The surface covered by the binder lay on the acyl-coenzyme A thioesterase THEM4 from an Actinomycetes bacterium. It combined a hydrophobic patch with charged side chains from the surrounding helices, strands and loops. The binder was a 67-residue helical minibinder. All structures and binding effects described here were predicted by computation, and none was measured.

Target sequence: MYSEEDSSLADLGTALRALQNAATGTSAPLEVAAEVAEAINKITELLRPFNCPVESLGRDFDTYVRARAAHTLQPIFHELHREKNESVEFSVRFAMFHRNPFGQVHGGAIAMMFDSSIARLGLDGEKRFLTANLSVDYRAAAPIDVDLIVKIRVARSEGRKRFIEGELSNGDVLIAEVHALFIEARS

Starting binder sequence: MTREERLKKAFKTFKIDLEIEGIFTEEEQKSENNVDDIRERFVDIILFFYGGEYTVKEIEDYFDENR

Predicted structure:
Amino acid sequence: MYSEEDSSLADLGTALRALQNAATGTSAPLEVAAEVAEAINKITELLRPFNCPVESLGRDFDTYVRARAAHTLQPIFHELHREKNESVEFSVRFAMFHRNPFGQVHGGAIAMMFDSSIARLGLDGEKRFLTANLSVDYRAAAPIDVDLIVKIRVARSEGRKRFIEGELSNGDVLIAEVHALFIEARS
Amino acid sequence: MTREERLKKAFKTFKIDLEIEGIFTEEEQKSENNVDDIRERFVDIILFFYGGEYTVKEIEDYFDENR
């Protein structure tokens, strides 16, 4: 378990995830929803004086970690395996907030998760990469609130280009596949 | 913030982040079996965000003195 300092670093993101899941699943009366909306607006004003300039978010590690923790469009990631600059494996967990109208993980959420997984593969070291193409094939429905496995690998490199392959699965069930092209950013 | 203060703050955040990302628990970070992996990850992070401000040797020395 985290130290007290550890928990405060992740507290905002954890609270946002809980709020967003509750909000998207609510059948609350309109008057209760209005009270909640007003409270959220007040909380937003507490944060506004501390907004970071967008250009600084990628230049400071502490800011990056806090921003990532609060970026709730992404599922929760836990790293299972990493081969530096070659492959990475995570468990990912989507929640109510990420569902489509049928109660499964939204296809767009899966695509965004793949993009982030690939970016995490390429962040170890000196070079930065940008998404040039992201192609996702959907094979089966993805459940929310289940730990799913994503595996990503560099299939081929050509100069500044990295051709990426990956998959998302639930045990033996293949949920989705990705093929992507990432390009090394020029200095 | 001084160079020393920034490295200290980054190291503190780095140890927390290893737990947040599920890579190493606090207990696993204490294990000698993991020290080389953790050191390499810390060097990579500092070079990624603050490259040009610290040498690899400075980062490794800091890690070894404060782990």

At the outset, the binder's first helix lay across the target's L9, A10, F61 and V65 and reached its R68 and R120. The third helix also met the target's F61, along with E79, K84 and the loop around G125. Each trial applied several edits to the parent, the best design up to that point, which was initially the starting binder. Edits always name binder residues.

## Trial 1: positions 10, 21 and 44

A10L, E21F and D44W were predicted to be very harmful. No reliable complex was obtained, so the new contacts were unknown. In the parent, E21 formed salt bridges with the target's R68 and R120, D44 paired with its K84, and the binder's A10 grazed its F61 and D62. Exchanging acids for bulky aromatics probably sacrificed this charge pairing. The edits were discarded.

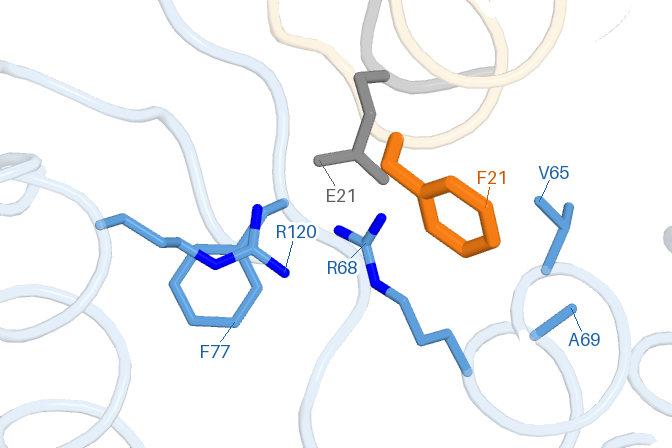
E21F near the target's R68 and R120, with the old side chain in gray, the new one in orange and target residues in blue. In every panel, a dashed line is a polar contact in that particular model; the discussion ignores those that don't recur across predictions.

## Trial 2: positions 19, 31 and 38

E19I, S31D and I38V were predicted to be harmless, though no improvement. None of these positions held a lasting contact with the target before or after, which plausibly explained the tolerance. Elsewhere, a backbone hydrogen bond to the target's E79 passed from binder E21 to G22. The parent was retained.

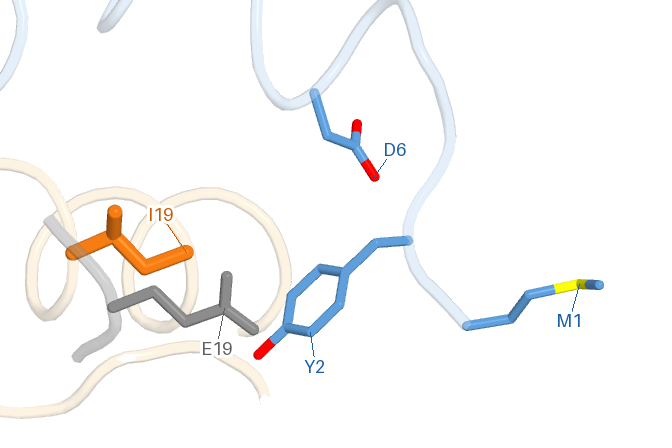
E19I with the target's M1, Y2 and D6.

## Trial 3: positions 9, 19 and 21

With K9F, E19I and E21R, predicted binding was weaker. Binder F9 still rested against the target's D62 but could not form the lysine's salt bridge, and I19 remained out of contact. R21 placed a positive charge beside the target's R68 and R120, where glutamate had been attracted to them. Repulsion was a likely contributor, and the variant was dropped.

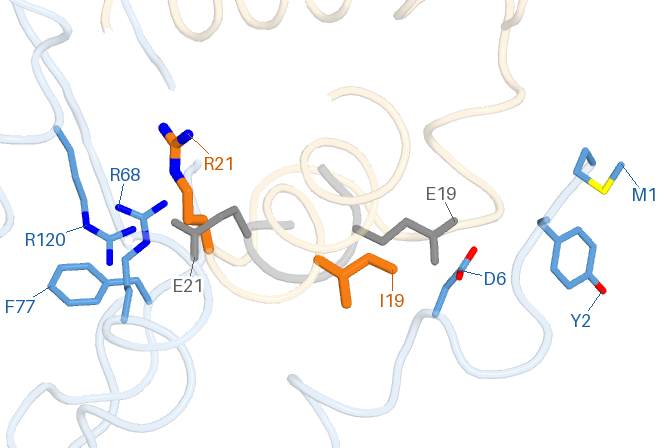
E21R and E19I with target residues including R68, R120, Y2 and D6.

## Trial 4: positions 19, 41 and 48

E19D, R41Y and F48L were predicted to diminish binding. Y41 reduced the binder's salt bridge with the target's E79 to a hydrogen bond, although it removed a like charge near R82. F48 had lain against the target's L123, G125 and R128, whereas the smaller leucine only brushed that loop. Either change could have mattered, while position 19 stayed clear of the target. None was kept.

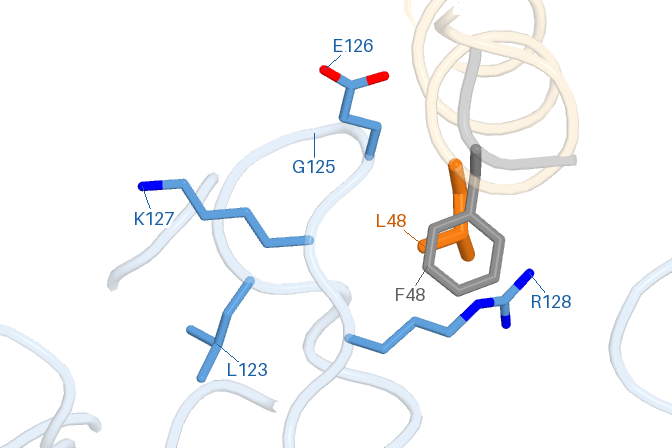
F48L beside the target's L123 and its G125 to R128 loop.

## Trial 5: positions 9, 13, 19 and 20

K9R, T13S, E19R and I20D together were predicted to be harmful. Binder R9 moved its salt bridge from the target's D62 to D60, and R19 scarcely reached D6. S13 kept threonine's hydrogen bond to the target's D62 but, lacking a methyl group, lost V65. D20 gave up isoleucine's packing against the target's A10. Reduced nonpolar contact may have been the cost, and the parent stood.

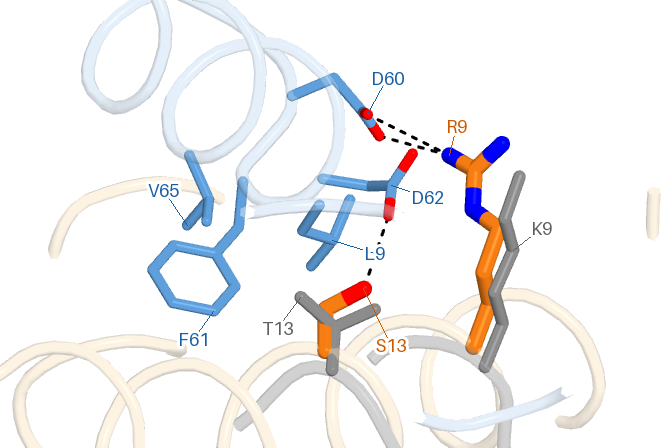
T13S and K9R with the target's D60, F61, D62 and V65.

## Trial 6: positions 9, 22 and 44

Predicted binding was weaker after K9R, G22S and D44E. Binder R9 touched the target's D62 without a salt bridge, S22 gained packing against its H78, and E44 preserved the pairing with its K84. These modest changes offered no clear explanation, although the loop at position 22 may have relied on glycine's flexibility. The edits were set aside.

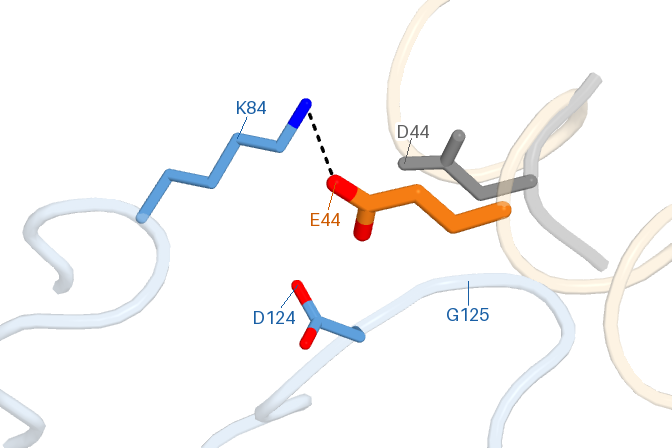
D44E with the target's K84, D124 and G125.

## Trial 7: positions 16, 17 and 47

I16H, D17Y and L47K were predicted to boost binding. H16 lay against the target's Y2 and D6, where isoleucine had met D6 and L9. Y17 surrendered aspartate's salt bridge with the target's R68 but covered F61 as well as V65, a setting suited to an aromatic ring. K47 paired with the target's E126, from a position that had made no lasting contact. The credit could not be divided, and all three edits entered the new parent.

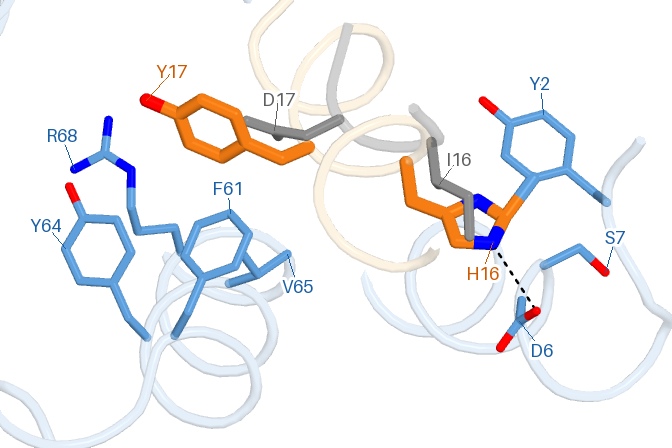
I16H and D17Y with target residues including Y2, D6, F61, V65 and R68.

## Trial 8: positions 9, 19, 26 and 29

K9L, E19I, E26P and Q29M were predicted to be helpful. I19 exchanged glutamate's hydrogen bond to the target's Y2 for packing against Y2 and D6. P26 settled against that tyrosine, and M29 reached both it and the target's M1, which binder F11 and F14 also now touched. Binder L9 only skimmed the target's D62.

Together, the changes appeared to give the target's N-terminus a nonpolar cradle. E19I had brought no gain in trial 2, so any benefit from it presumably depended on its neighbors. This variant became the parent.

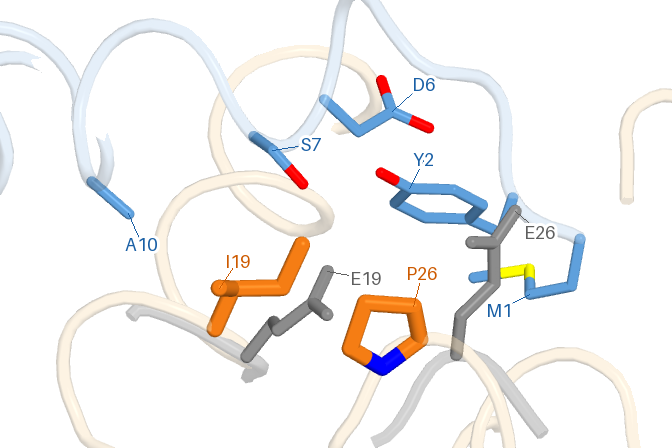
E19I and E26P with the target's M1, Y2, D6, S7 and A10.

## Trial 9: positions 9, 16, 19 and 21

The combination of L9H, H16R, I19L and E21T gave weaker predicted binding. Binder H9 and L19 largely reproduced the earlier contacts. In this parent, H16 hydrogen-bonded to the backbone of the target's D6; arginine lost that bond and approached the like-charged R66. T21 kept a backbone hydrogen bond to the target's R120 but forfeited the salt bridges. Both losses were plausible causes, and the parent was kept.

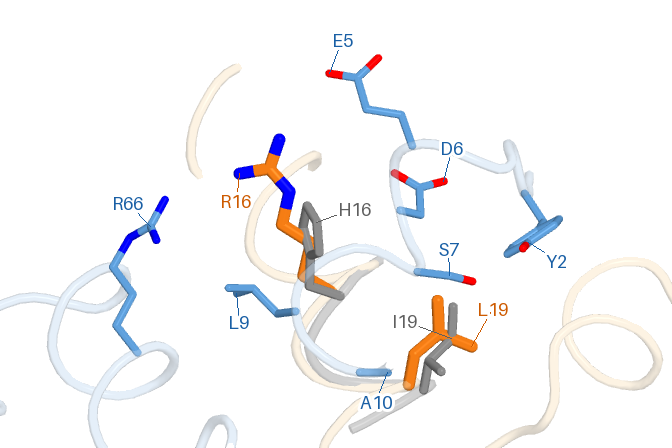
H16R and I19L with target residues including Y2, D6, L9 and R66.

## Trial 10: positions 14, 16 and 40

F14Y, H16D and E40A were predicted to diminish binding. Y14 held on to the target's F61 but lost M1, as did binder M29. D16 shifted from the target's D6 to the backbone of its L9 and A10, and A40 could not maintain the salt bridge with its K84. A looser hold on the N-terminus or the missing charge pair may have been responsible. The variant was rejected.

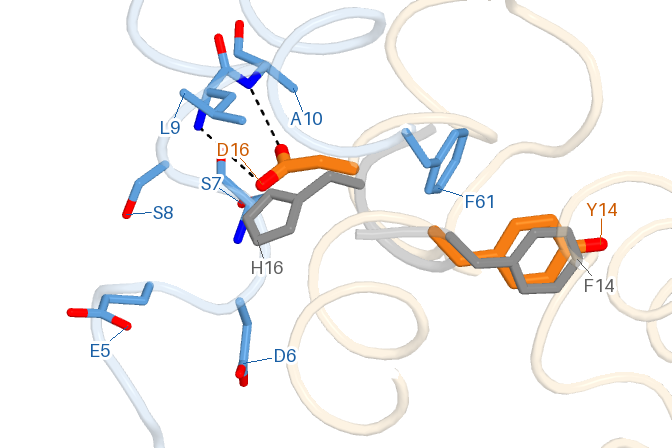
H16D and F14Y with the target's E5 to A10 segment and F61.

## Trial 11: positions 14, 21 and 40

Predicted binding was far weaker with F14I, E21T and E40D, and the binder could not be placed with confidence. The edits removed the ring that spanned the target's M1 and F61, took away the acid facing its R68 and R120, and shortened the acid paired with its K84. These losses may have compounded one another. The parent remained unchanged.

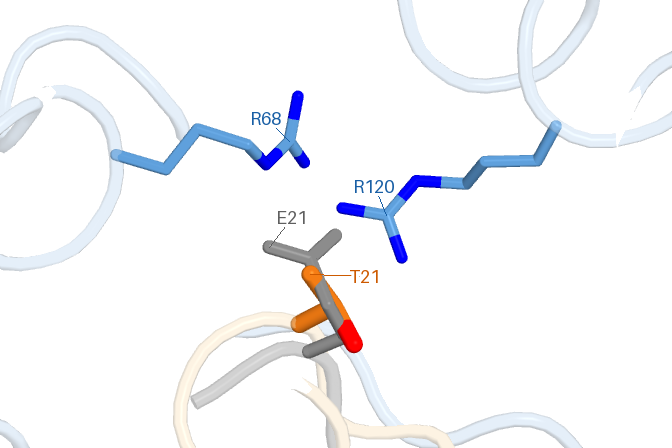
E21T with the target's R68 and R120.

## Trial 12: positions 10, 23 and 38

With A10S, I23T and I38M, predicted binding was stronger. Binder S10 and T23 stayed at the fringes of the target's F61 and E79, respectively. M38 packed against the target's M1, which isoleucine had hardly reached, and binder I19 gained contact with the target's S7. Methionine's long, flexible side chain may have fitted the cradle better, although no variant tested it alone. All three edits were carried forward.

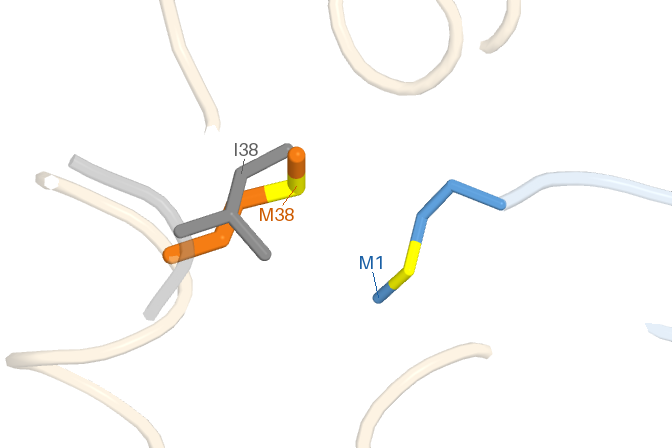
I38M with the target's M1.

## Trial 13: positions 9, 16 and 26

L9W, H16R and P26Y were predicted to be harmful. Binder W9 added a hydrogen bond to the target's D62, and Y26 stayed against its Y2. R16 formed a salt bridge with the target's D6 but lost histidine's backbone hydrogen bond and its contact with target L9. Binder F11 and F14 slipped off the target's M1, suggesting that the larger side chains had disturbed the fit. The edits were not adopted.

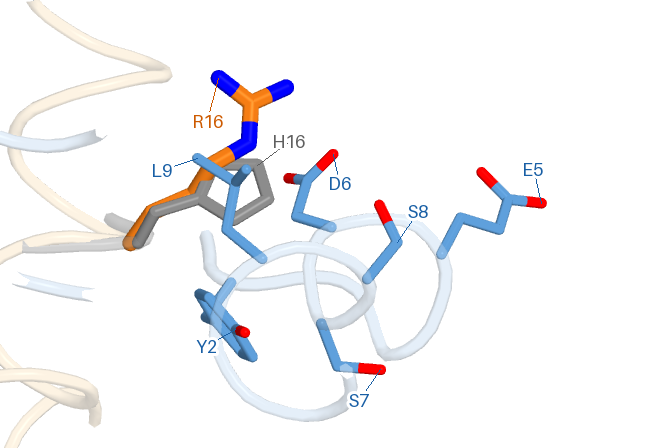
H16R with the target's Y2 and its E5 to L9 segment.

## Trial 14: positions 17, 18, 41 and 67

Y17M, L18A, R41L and R67Y were predicted to diminish binding sharply. No dependable binding mode emerged. In the parent, Y17 covered the target's F61 and V65, and R41 paired with its E79, while L18 and R67 only grazed its M1. Losing the ring and the salt bridge together was a reasonable explanation, and the variant was abandoned.

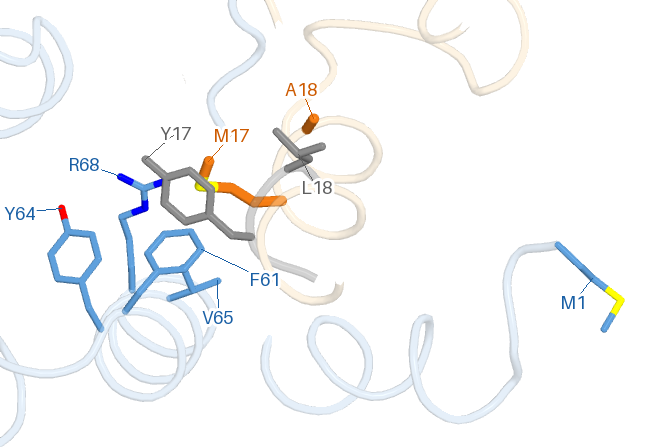
Y17M and L18A with the target's M1, F61, Y64, V65 and R68.

## Trial 15: positions 38, 41 and 67

M38I, R41E and R67V led to weaker predicted binding. I38 still packed against the target's M1, and V67 made fuller contact with it than arginine had. E41, however, lost touch with the target, having put an acid where arginine had paired with the target's E79. That reversal was the most evident liability, and the parent was retained.

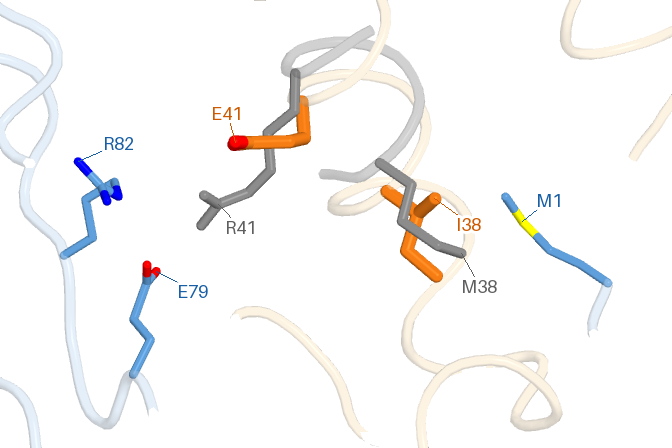
R41E and M38I with the target's M1, E79 and R82.

## Trial 16: positions 17, 18 and 48

Y17T, L18I and F48H were predicted to be severely harmful, and the modelled complex was too uncertain to interpret. Threonine probably could not cover the target's F61 and V65 as tyrosine had. Histidine offered a smaller, more polar ring where F48 had rested on the target's E126 and R128, while L18 had been peripheral. None of the edits was kept.

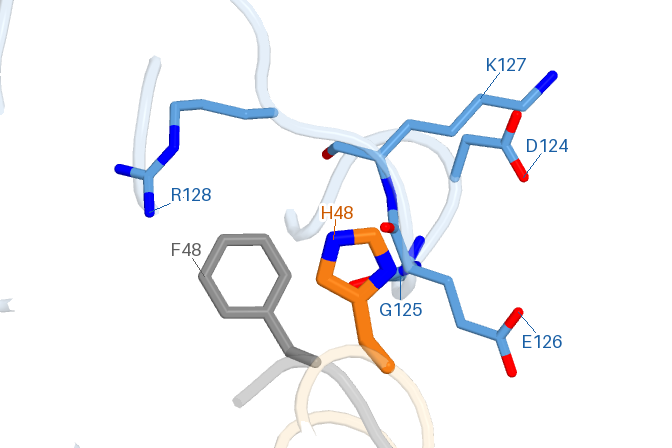
F48H, laid onto the parent's pose, with the target's D124 to R128 segment.

## Trial 17: positions 9, 21 and 48

L9F, E21Q and F48R were predicted to diminish binding. Binder F9 met the target's D62 much as leucine had. Q21, similar in shape to glutamate but uncharged, kept the backbone hydrogen bond to the target's R120 and lost the salt bridges. R48 gained a hydrogen bond to the backbone of the target's L123 but sat close to the positive R128. Poorer charge matching was the likely cause, and the parent stood.

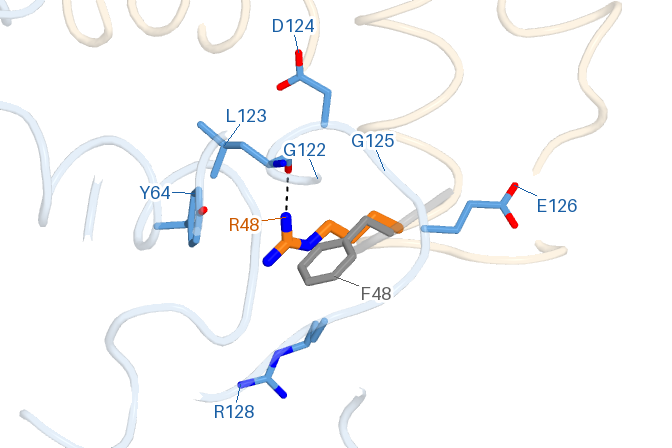
F48R with target residues including L123, E126 and R128.

## Trial 18: positions 21, 63 and 67

After E21L, F63L and R67V, predicted binding was much weaker. L21 packed against the target's R120 but could not form salt bridges with it or R68. L63 lost phenylalanine's contact with the target's M1, from which binder F11 and F14 also withdrew, and V67 remained marginal. Both the charge pairing and the cradle appeared to suffer, and the edits were discarded.

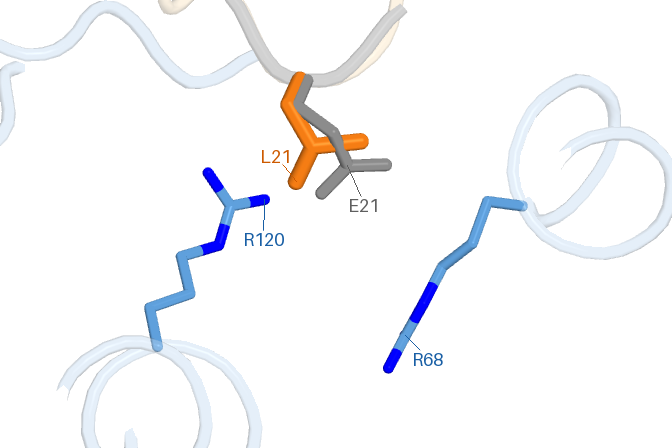
E21L with the target's R68 and R120.

## The final design and the target's preferences

The best design came from trial 12 and combined the edits of trials 7, 8 and 12. Its predicted binding was far stronger than that of the starting binder, and its interface was modelled with confidence.

Final binder sequence: MTREERLKLSFKTFKHYLIIEGTFTPEEMKSENNVDDMRERFVDIIKFFYGGEYTVKEIEDYFDENR

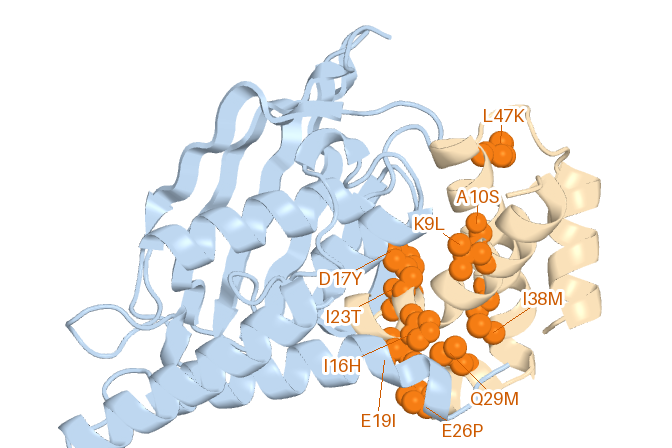
The final complex, with the target in pale blue, the binder in pale orange and side chains that differ from the start as orange spheres.

Because edits always came in groups, the preferences at single positions remained inferences. The predictions favored broad nonpolar cover of the target's F61 patch, supplied by binder T13, F14, Y17, I45, F49 and Y50. They also favored enclosing the target's M1 and Y2 with F11, F14, I19, P26, M29, M38 and F63. Histidine suited binder position 16, beside the target's D6, as did hydrophobic I20 against its L9 and A10, and phenylalanine at position 48 against its E126 to R128 loop.

Around these patches, the predictions favored complementary charges. The clearest case was binder E21 facing the target's R68 and R120, since every variant that replaced it fared worse. Binder R41 matched the target's E79, E40 and D44 matched its K84, and K47 matched its E126. The changes to avoid, on this computed evidence, were neutralizing or reversing those charges, replacing the aromatic side chains at binder positions 14, 17, 48 and 63 with smaller ones, and putting arginine or aspartate at position 16.